Interviewer: The target is an ATPase with chaperone activity from Betaproteobacteria, possibly one domain of it: MSHDEDLHRDSQVMVPPSFVALYLRPGSSKPTDTRAHIAQRHELCEDMAQMLSEQAATQRAVLSVTEHDVLLRVGRGLLASINVFSPAEARWVLRRLAELLDWPPLPDEALAEEGGAPPA

The starting minibinder is: QRRRREEEEEEERRRERKRELLIAHIKILEIFIQDYRGLNSSQYRRVRKTLREIIRKARRRLR

Co-folded model of the target and the binder:
Amino acid sequence: MSHDEDLHRDSQVMVPPSFVALYLRPGSSKPTDTRAHIAQRHELCEDMAQMLSEQAATQRAVLSVTEHDVLLRVGRGLLASINVFSPAEARWVLRRLAELLDWPPLPDEALAEEGGAPPA
Amino acid sequence: QRRRREEEEEEERRRERKRELLIAHIKILEIFIQDYRGLNSSQYRRVRKTLREIIRKARRRLR
């Protein structure tokens, strides 16, 4: 049995428009980087979202914290990793993570205004 | 020579991206551990132990 995404990878590798948009100047449809590099960045961001999803779900369930609290903590960590992900990529990862978990996404302003409630 | 150099550069870039992914993952898990450090229930202790194991494995892969 192959990996979870093998059939989709074998058929076609597609970068979502939401990710391509991170590499467009305002008002332009021409990306600011090569298609190959954008695809590599997308794969890294998707991998990060997948890696985080198991732990995010476990922590919500085991610790009885809200989905919002988990996403805020993850978002802070992603933004702190600026040497790996740009802020736009970090926000994309967080939105993708929420999609994978079927959780309401954080609005972008939540990361800019306040963090989640601190633990005791 | 040129082909070999290009292949070596591409492989190095892939390895560096994988290392960066693991480093970022560790940092995020460390934030969870830090947020939970004063909480003493068995659930919080279990989660912190699991996170430390994941971090330990990721650090070994970074060697």

Designer: Every structure and outcome here comes from comparing computed models of the interface, not from measurement.

Interviewer: The binder's Leu21 rests against target Met48 and Met51. For binding, is L21Y an upgrade or a downgrade?

Designer: A predicted downgrade, so the parent sequence stays. The mutant has no reliable placement on the target, perhaps because tyrosine is too bulky or polar beside those methionines.

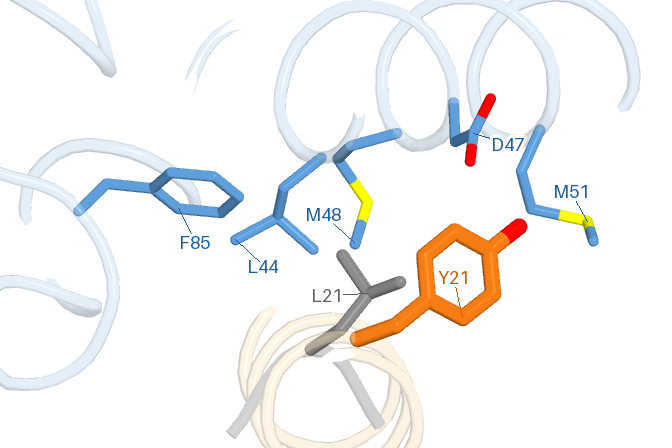
L21Y, old side chain gray and new orange, with target Leu44, Asp47, Met48 and Met51 in blue. Here and below, any dashes link polar atoms that lie close in one sampled model; a bond that most other predictions lack is treated as absent in the text.

Interviewer: I only have budget for mutants that improve binding. Does A24G/F32L qualify? Ala24 touches target Val84, and Phe32 touches target Gln59, Arg73 and Val74.

Designer: It qualifies; predicted binding goes up, and this becomes the parent sequence. Gly24 only grazes the target, while Leu32 keeps Arg73 and Val74. Binder Glu20 gains target Arg41 and Leu44, and binder Lys27 reaches target Ser81. Smaller side chains may let the first helix settle better, though neither edit is isolated.

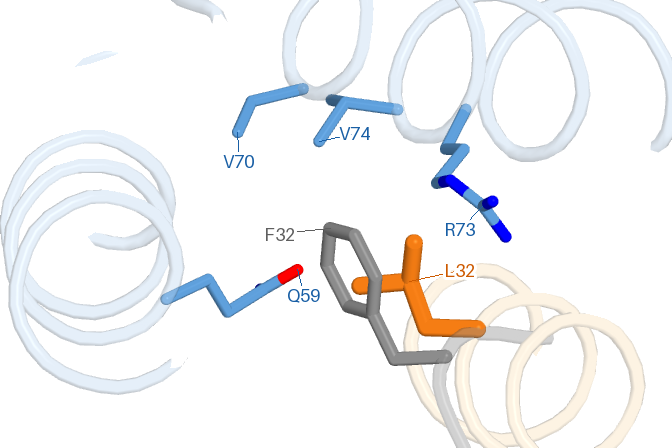
F32L with target Gln59, Val70, Arg73 and Val74.

Interviewer: Is I28Y/I54Y harmful or helpful? Ile28 sits among target Met48, Leu52 and Leu78; Ile54, on the second helix, brushes target Gln55.

Designer: Very harmful, the prediction says. No dependable complex emerges. Tyrosine may overfill the hydrophobic patch around position 28, but I54Y could contribute.

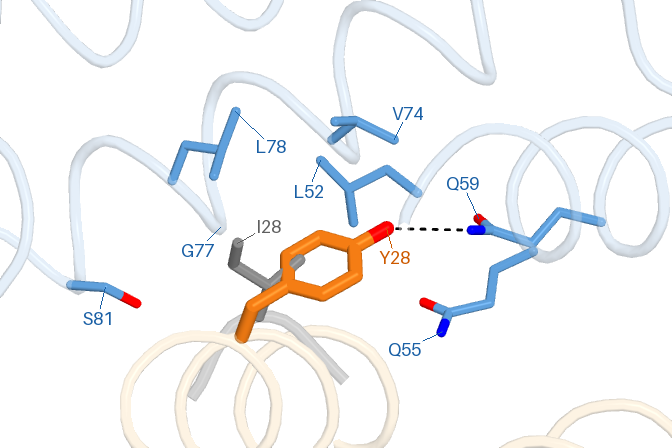
I28Y with target Leu52, Val74, Gly77 and Leu78.

Interviewer: Leu32 meets target Arg73 and Val74, while Asp35 holds that arginine by a salt bridge and a backbone hydrogen bond. Is L32A/D35F an upgrade or a downgrade?

Designer: A large computed downgrade, with no trustworthy pose. Losing both the packing and the charge pairing at Arg73 is a plausible cause.

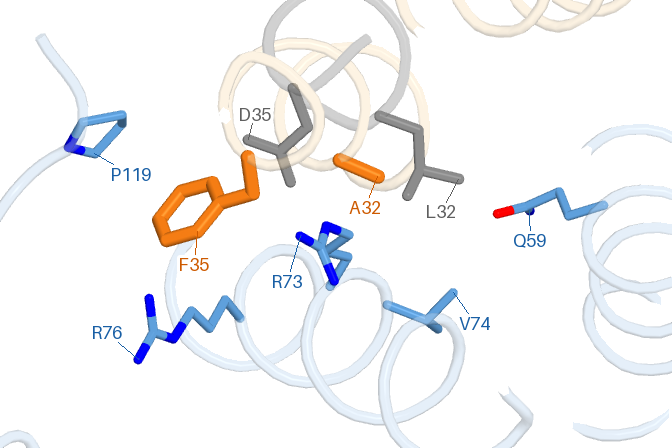
L32A/D35F with target Gln59, Arg73, Val74 and Arg76.

Interviewer: Ile31 lies against target Gly77, and Val47 against target Val62 and Leu63. Does I31S/V47I earn a place in my budget?

Designer: It does; modelled binding rises, and both edits carry forward. Ser31 skims target Arg76 and Gly77, while Ile47 adds target Gln59. The extra carbon may extend the second helix's reach, though the serine could matter too.

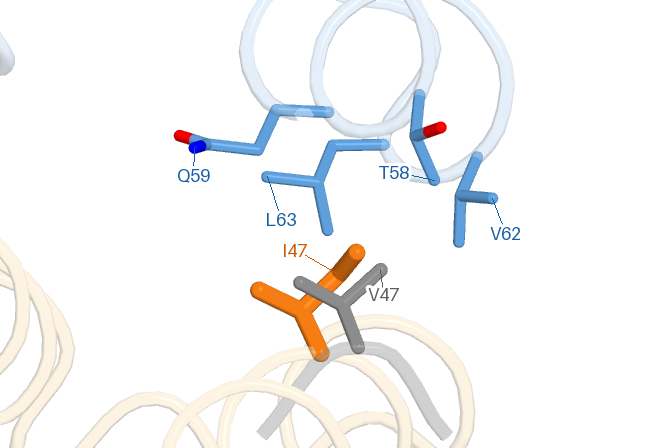
V47I with target Thr58, Gln59, Val62 and Leu63.

Interviewer: Does I28F/I47L hurt or help? Ile28 contacts target Met48, Leu52, Gly77 and Leu78; Ile47 contacts target Gln59, Val62 and Leu63.

Designer: It is predicted to hurt badly, leaving the binder's placement uncertain. I again suspect a ring crowding position 28, although leucine also changes the shape at 47.

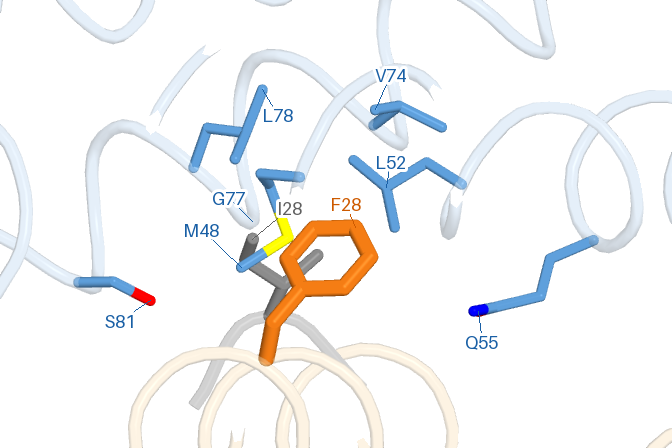
I28F with target Met48, Leu52, Gly77 and Leu78.

Interviewer: Arg2 has no stable partner, and Leu21 now touches target Leu44, Asp47, Met48 and Met51. Is R2G/L21Y a step up or down?

Designer: A long step down in predicted binding. Gly2 stays unengaged, Tyr21 loses Met51, and binder Arg17 loses its salt bridge to target Glu43, though binder Ile47 gains target Thr58. Since L21Y also fares worse alone, a poorly fitting tyrosine is the likelier cause.

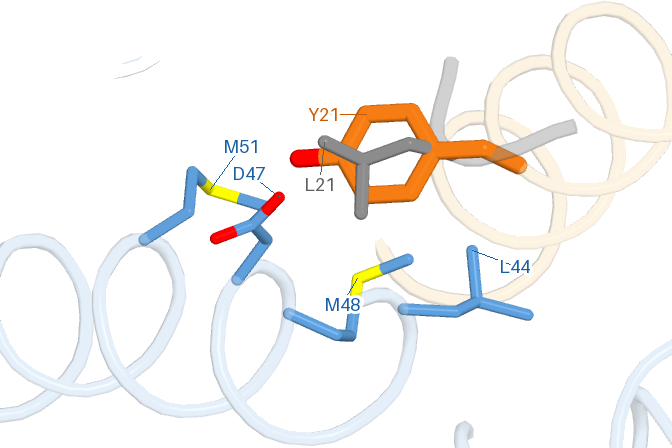
L21Y with target Leu44, Asp47, Met48 and Met51.

Interviewer: His25 leans on target Met48 and Met51, and Ile47 on target Gln59, Val62 and Leu63. Does H25Y/I47V qualify as an improvement?

Designer: It doesn't; predicted binding is about flat, so the parent sequence stands. Tyr25 adds target Leu52 and Gln55, while Val47 gives up Gln59. A gain and a loss may cancel, or neither may matter much.

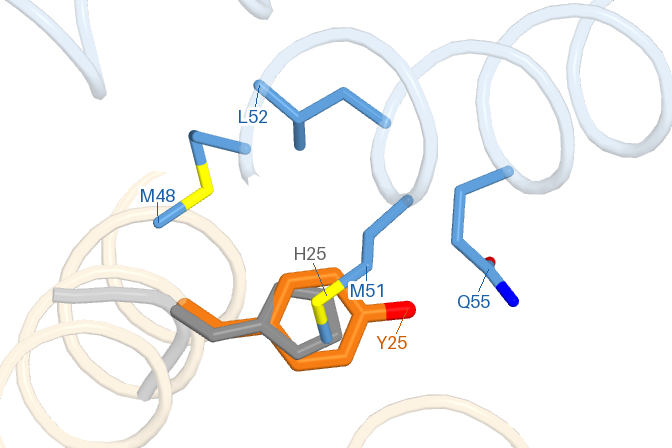
H25Y with target Met48, Met51, Leu52 and Gln55.

Interviewer: Glu10, early in the first helix, makes no lasting target contact. Is E10W harmful or helpful?

Designer: Neither, by the prediction, and it isn't kept. Tryptophan finds no steady partner either, so the position probably lies outside the interface.

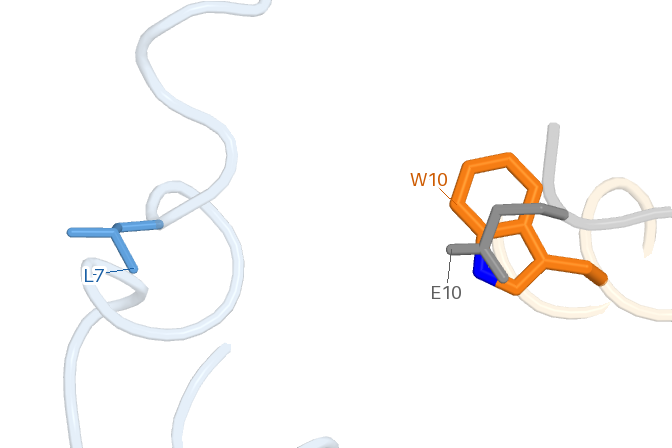
E10W with target Leu7.

Interviewer: Ile28 occupies its hydrophobic patch, while Tyr36 hydrogen-bonds to target Gln59 and lies against target Leu63 and Arg73. Is I28T/Y36S an upgrade or a downgrade?

Designer: A severe predicted downgrade, without a convincing bound arrangement. Both replacements are smaller and polar, so they probably remove too much packing surface. Their shares can't be separated.

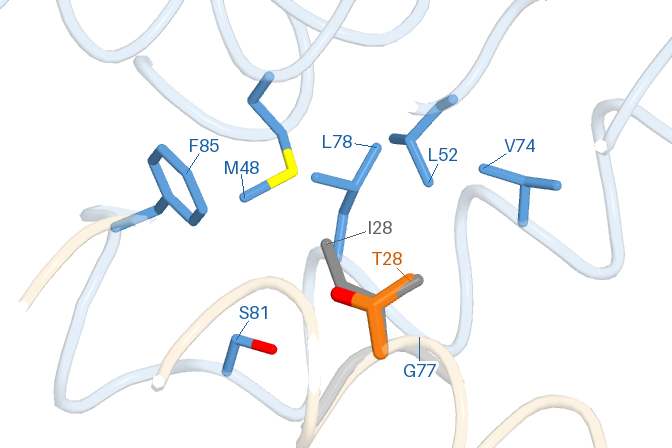
I28T laid onto the parent sequence's pose, with target Met48, Leu52, Gly77 and Leu78.

Interviewer: Glu20 forms a salt bridge with target Arg41 and touches target Leu44. Does E20L make my budget?

Designer: It does; expected binding goes up, giving a new parent sequence. Leu20 loses the salt bridge but keeps Leu44, which binder Arg17 now also touches. Binder Ile23 gains target Val84, while binder His25 loses target Met48. Nonpolar packing seems worth more here than the charge pair.

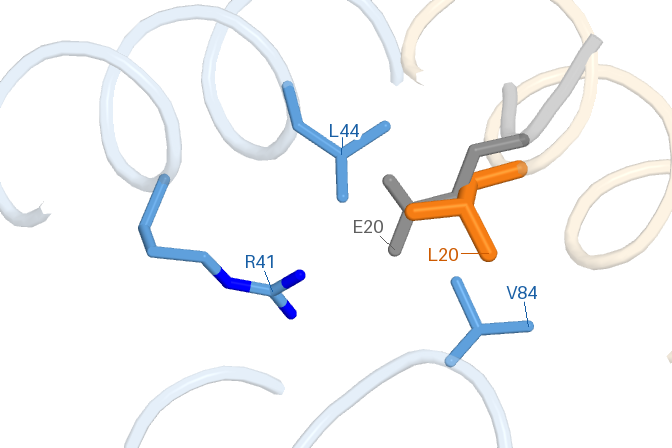
E20L with target Arg41, Leu44 and Val84.

Interviewer: With Leu20 on target Leu44 and Ile54 just reaching target Gln55, is L20F/I54S harmful or helpful?

Designer: Strongly harmful, as modelled. Phe20 leaves Leu44 and merely grazes target Val84, while Ser54 still brushes Gln55. Binder Arg17 loses target Glu43 and Leu44. Despite some new packing elsewhere, the ring may unsettle this stretch of helix, though I can't clear I54S.

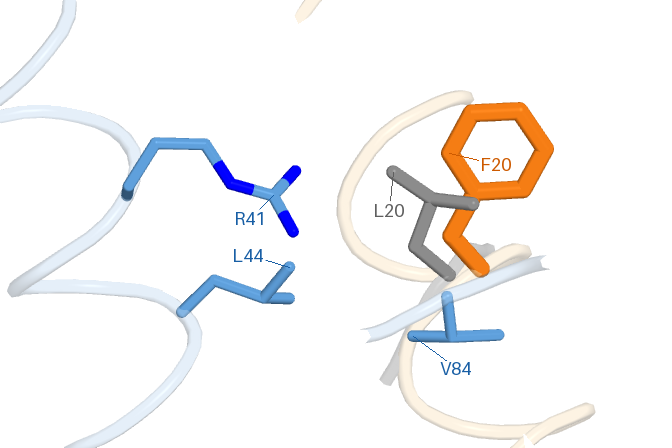
L20F with target Arg41, Leu44 and Val84.

Interviewer: Ile28 still touches target Met48, Leu52, Gly77 and Leu78; Leu39, in the binder's loop, has no regular partner. Is I28L/L39I an upgrade or a downgrade?

Designer: A computed downgrade. Leu28 loses Met48 and Ile39 remains unengaged, suggesting that even the branching at 28 matters, although a loop effect is possible.

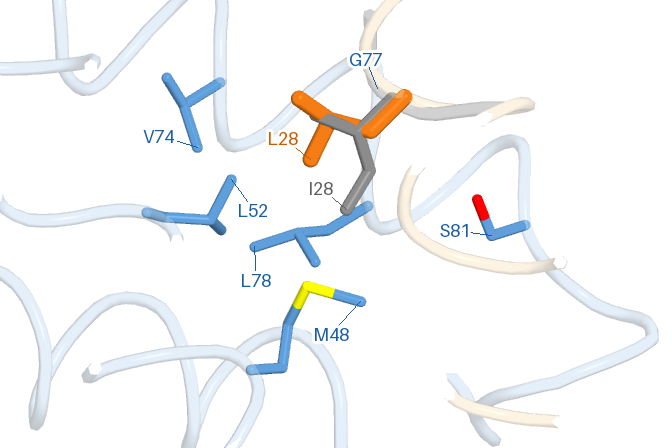
I28L with target Met48, Leu52, Gly77 and Leu78.

Interviewer: Lys27 rests on target Ser81. Does K27N qualify for the budget?

Designer: It doesn't; modelled binding is essentially level, so lysine stays. Asn27 hydrogen-bonds to target Asn83 instead, apparently an even trade along that target loop.

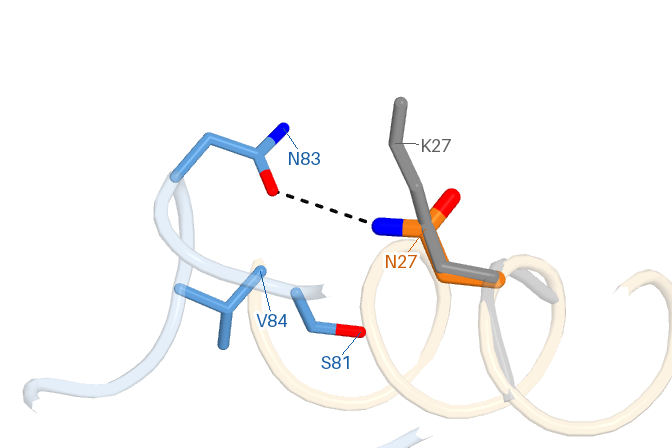
K27N with target Ser81, Asn83 and Val84.

Interviewer: Arg17 pairs its charge with target Glu43 and touches target Leu44, while Leu29 hardly reaches target Gln55. Is R17T/L29N harmful or helpful?

Designer: Helpful, the prediction says, and it becomes the parent sequence. Thr17 still packs against both residues but trades the salt bridge for a hydrogen bond to target Gln40. Binder Asn29 and His25 both hydrogen-bond to Gln55 as binder Leu51 leaves it, and His25 regains target Met48. Satisfying these glutamines may explain the pair's benefit.

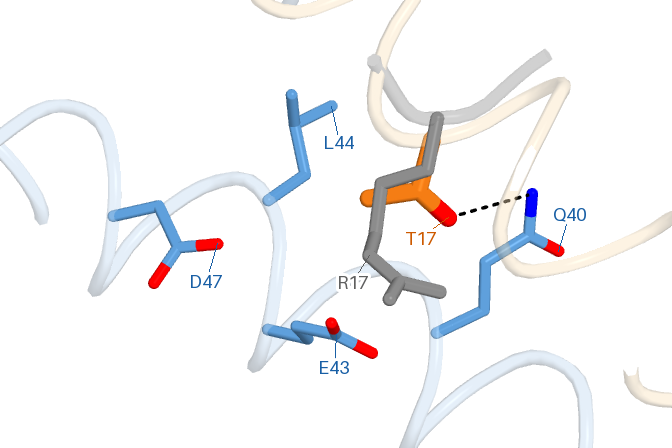
R17T with target Gln40, Glu43, Leu44 and Asp47.

Interviewer: His25 now combines that bond with packing against target Met48 and Met51, and Tyr44 lies on target Leu63. Is H25Y/Y44V an upgrade or a downgrade?

Designer: A large predicted downgrade. Tyr25 adds target Leu52 but loses the Gln55 bond, while Val44 retains Leu63. Histidine had no such bond to lose in the earlier H25Y mutant, which may explain the difference, as may valine's smaller surface.

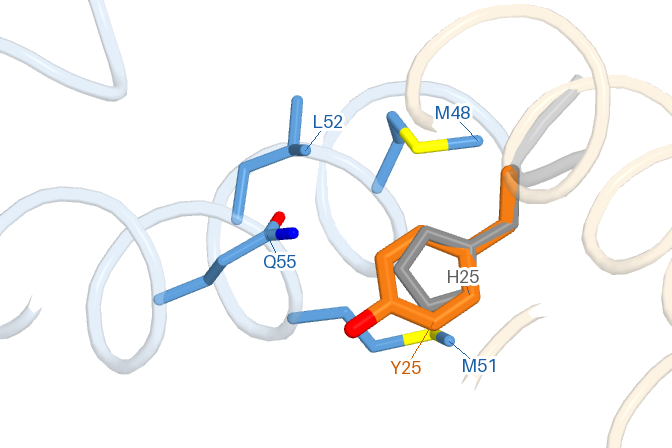
H25Y with target Met48, Met51, Leu52 and Gln55.

Interviewer: Glu6 touches target Met1, and Tyr44 target Leu63. Is E6Q/Y44R worth my budget?

Designer: No; computed binding goes down. Neither new residue holds a target contact, and binder His25 loses target Met48, though binder Leu39 picks up Leu63. Charged arginine probably suits that leucine less than a ring does, but E6Q may share the blame.

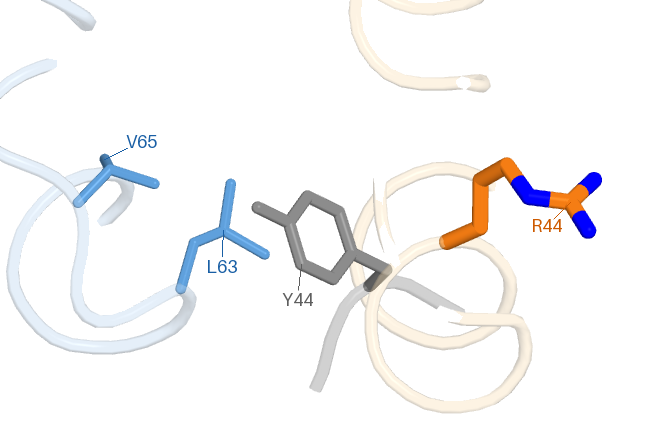
Y44R with target Leu63 and Val65.

Interviewer: Which design is best overall?

Designer: The one carrying R17T/E20L/A24G/L29N/I31S/F32L/V47I, with a confidently modelled interface and far better predicted binding than the start: QRRRREEEEEEERRRETKRLLLIGHIKINESLIQDYRGLNSSQYRRIRKTLREIIRKARRRLR

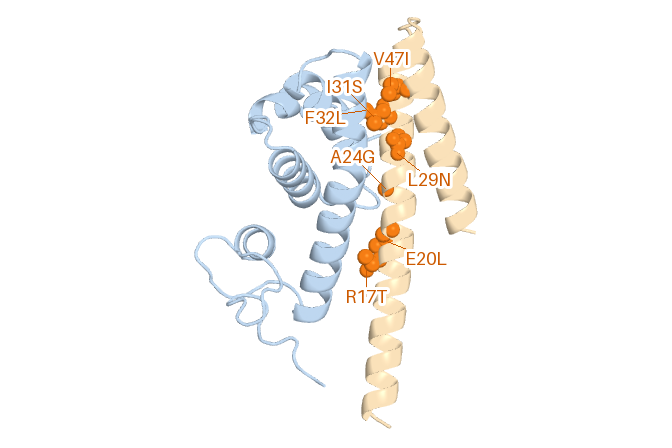
The final complex, target pale blue and binder pale orange, with side chains that differ from the start as orange spheres.

Interviewer: What does this target want from a binder?

Designer: The predictions favor medium-sized aliphatic side chains along the binder's first helix: Leu20 and Leu21 around target Leu44, Ile28 among target Met48, Leu52 and Leu78, and Leu32 on target Arg73 and Val74, with a small residue at 24. On the second helix, Tyr44 and Ile47 cover the region around target Leu63.

Around that core they favor polar partners: Thr17 for target Gln40, His25 and Asn29 for target Gln55, Tyr36 for target Gln59, and acidic Asp35 for target Arg73 and Arg76.

They disfavor tyrosine at 21 and, on the weaker evidence of paired edits, replacing Ile28, putting phenylalanine at 20 or 35, cutting 32 down to alanine, or removing the rings at 36 and 44.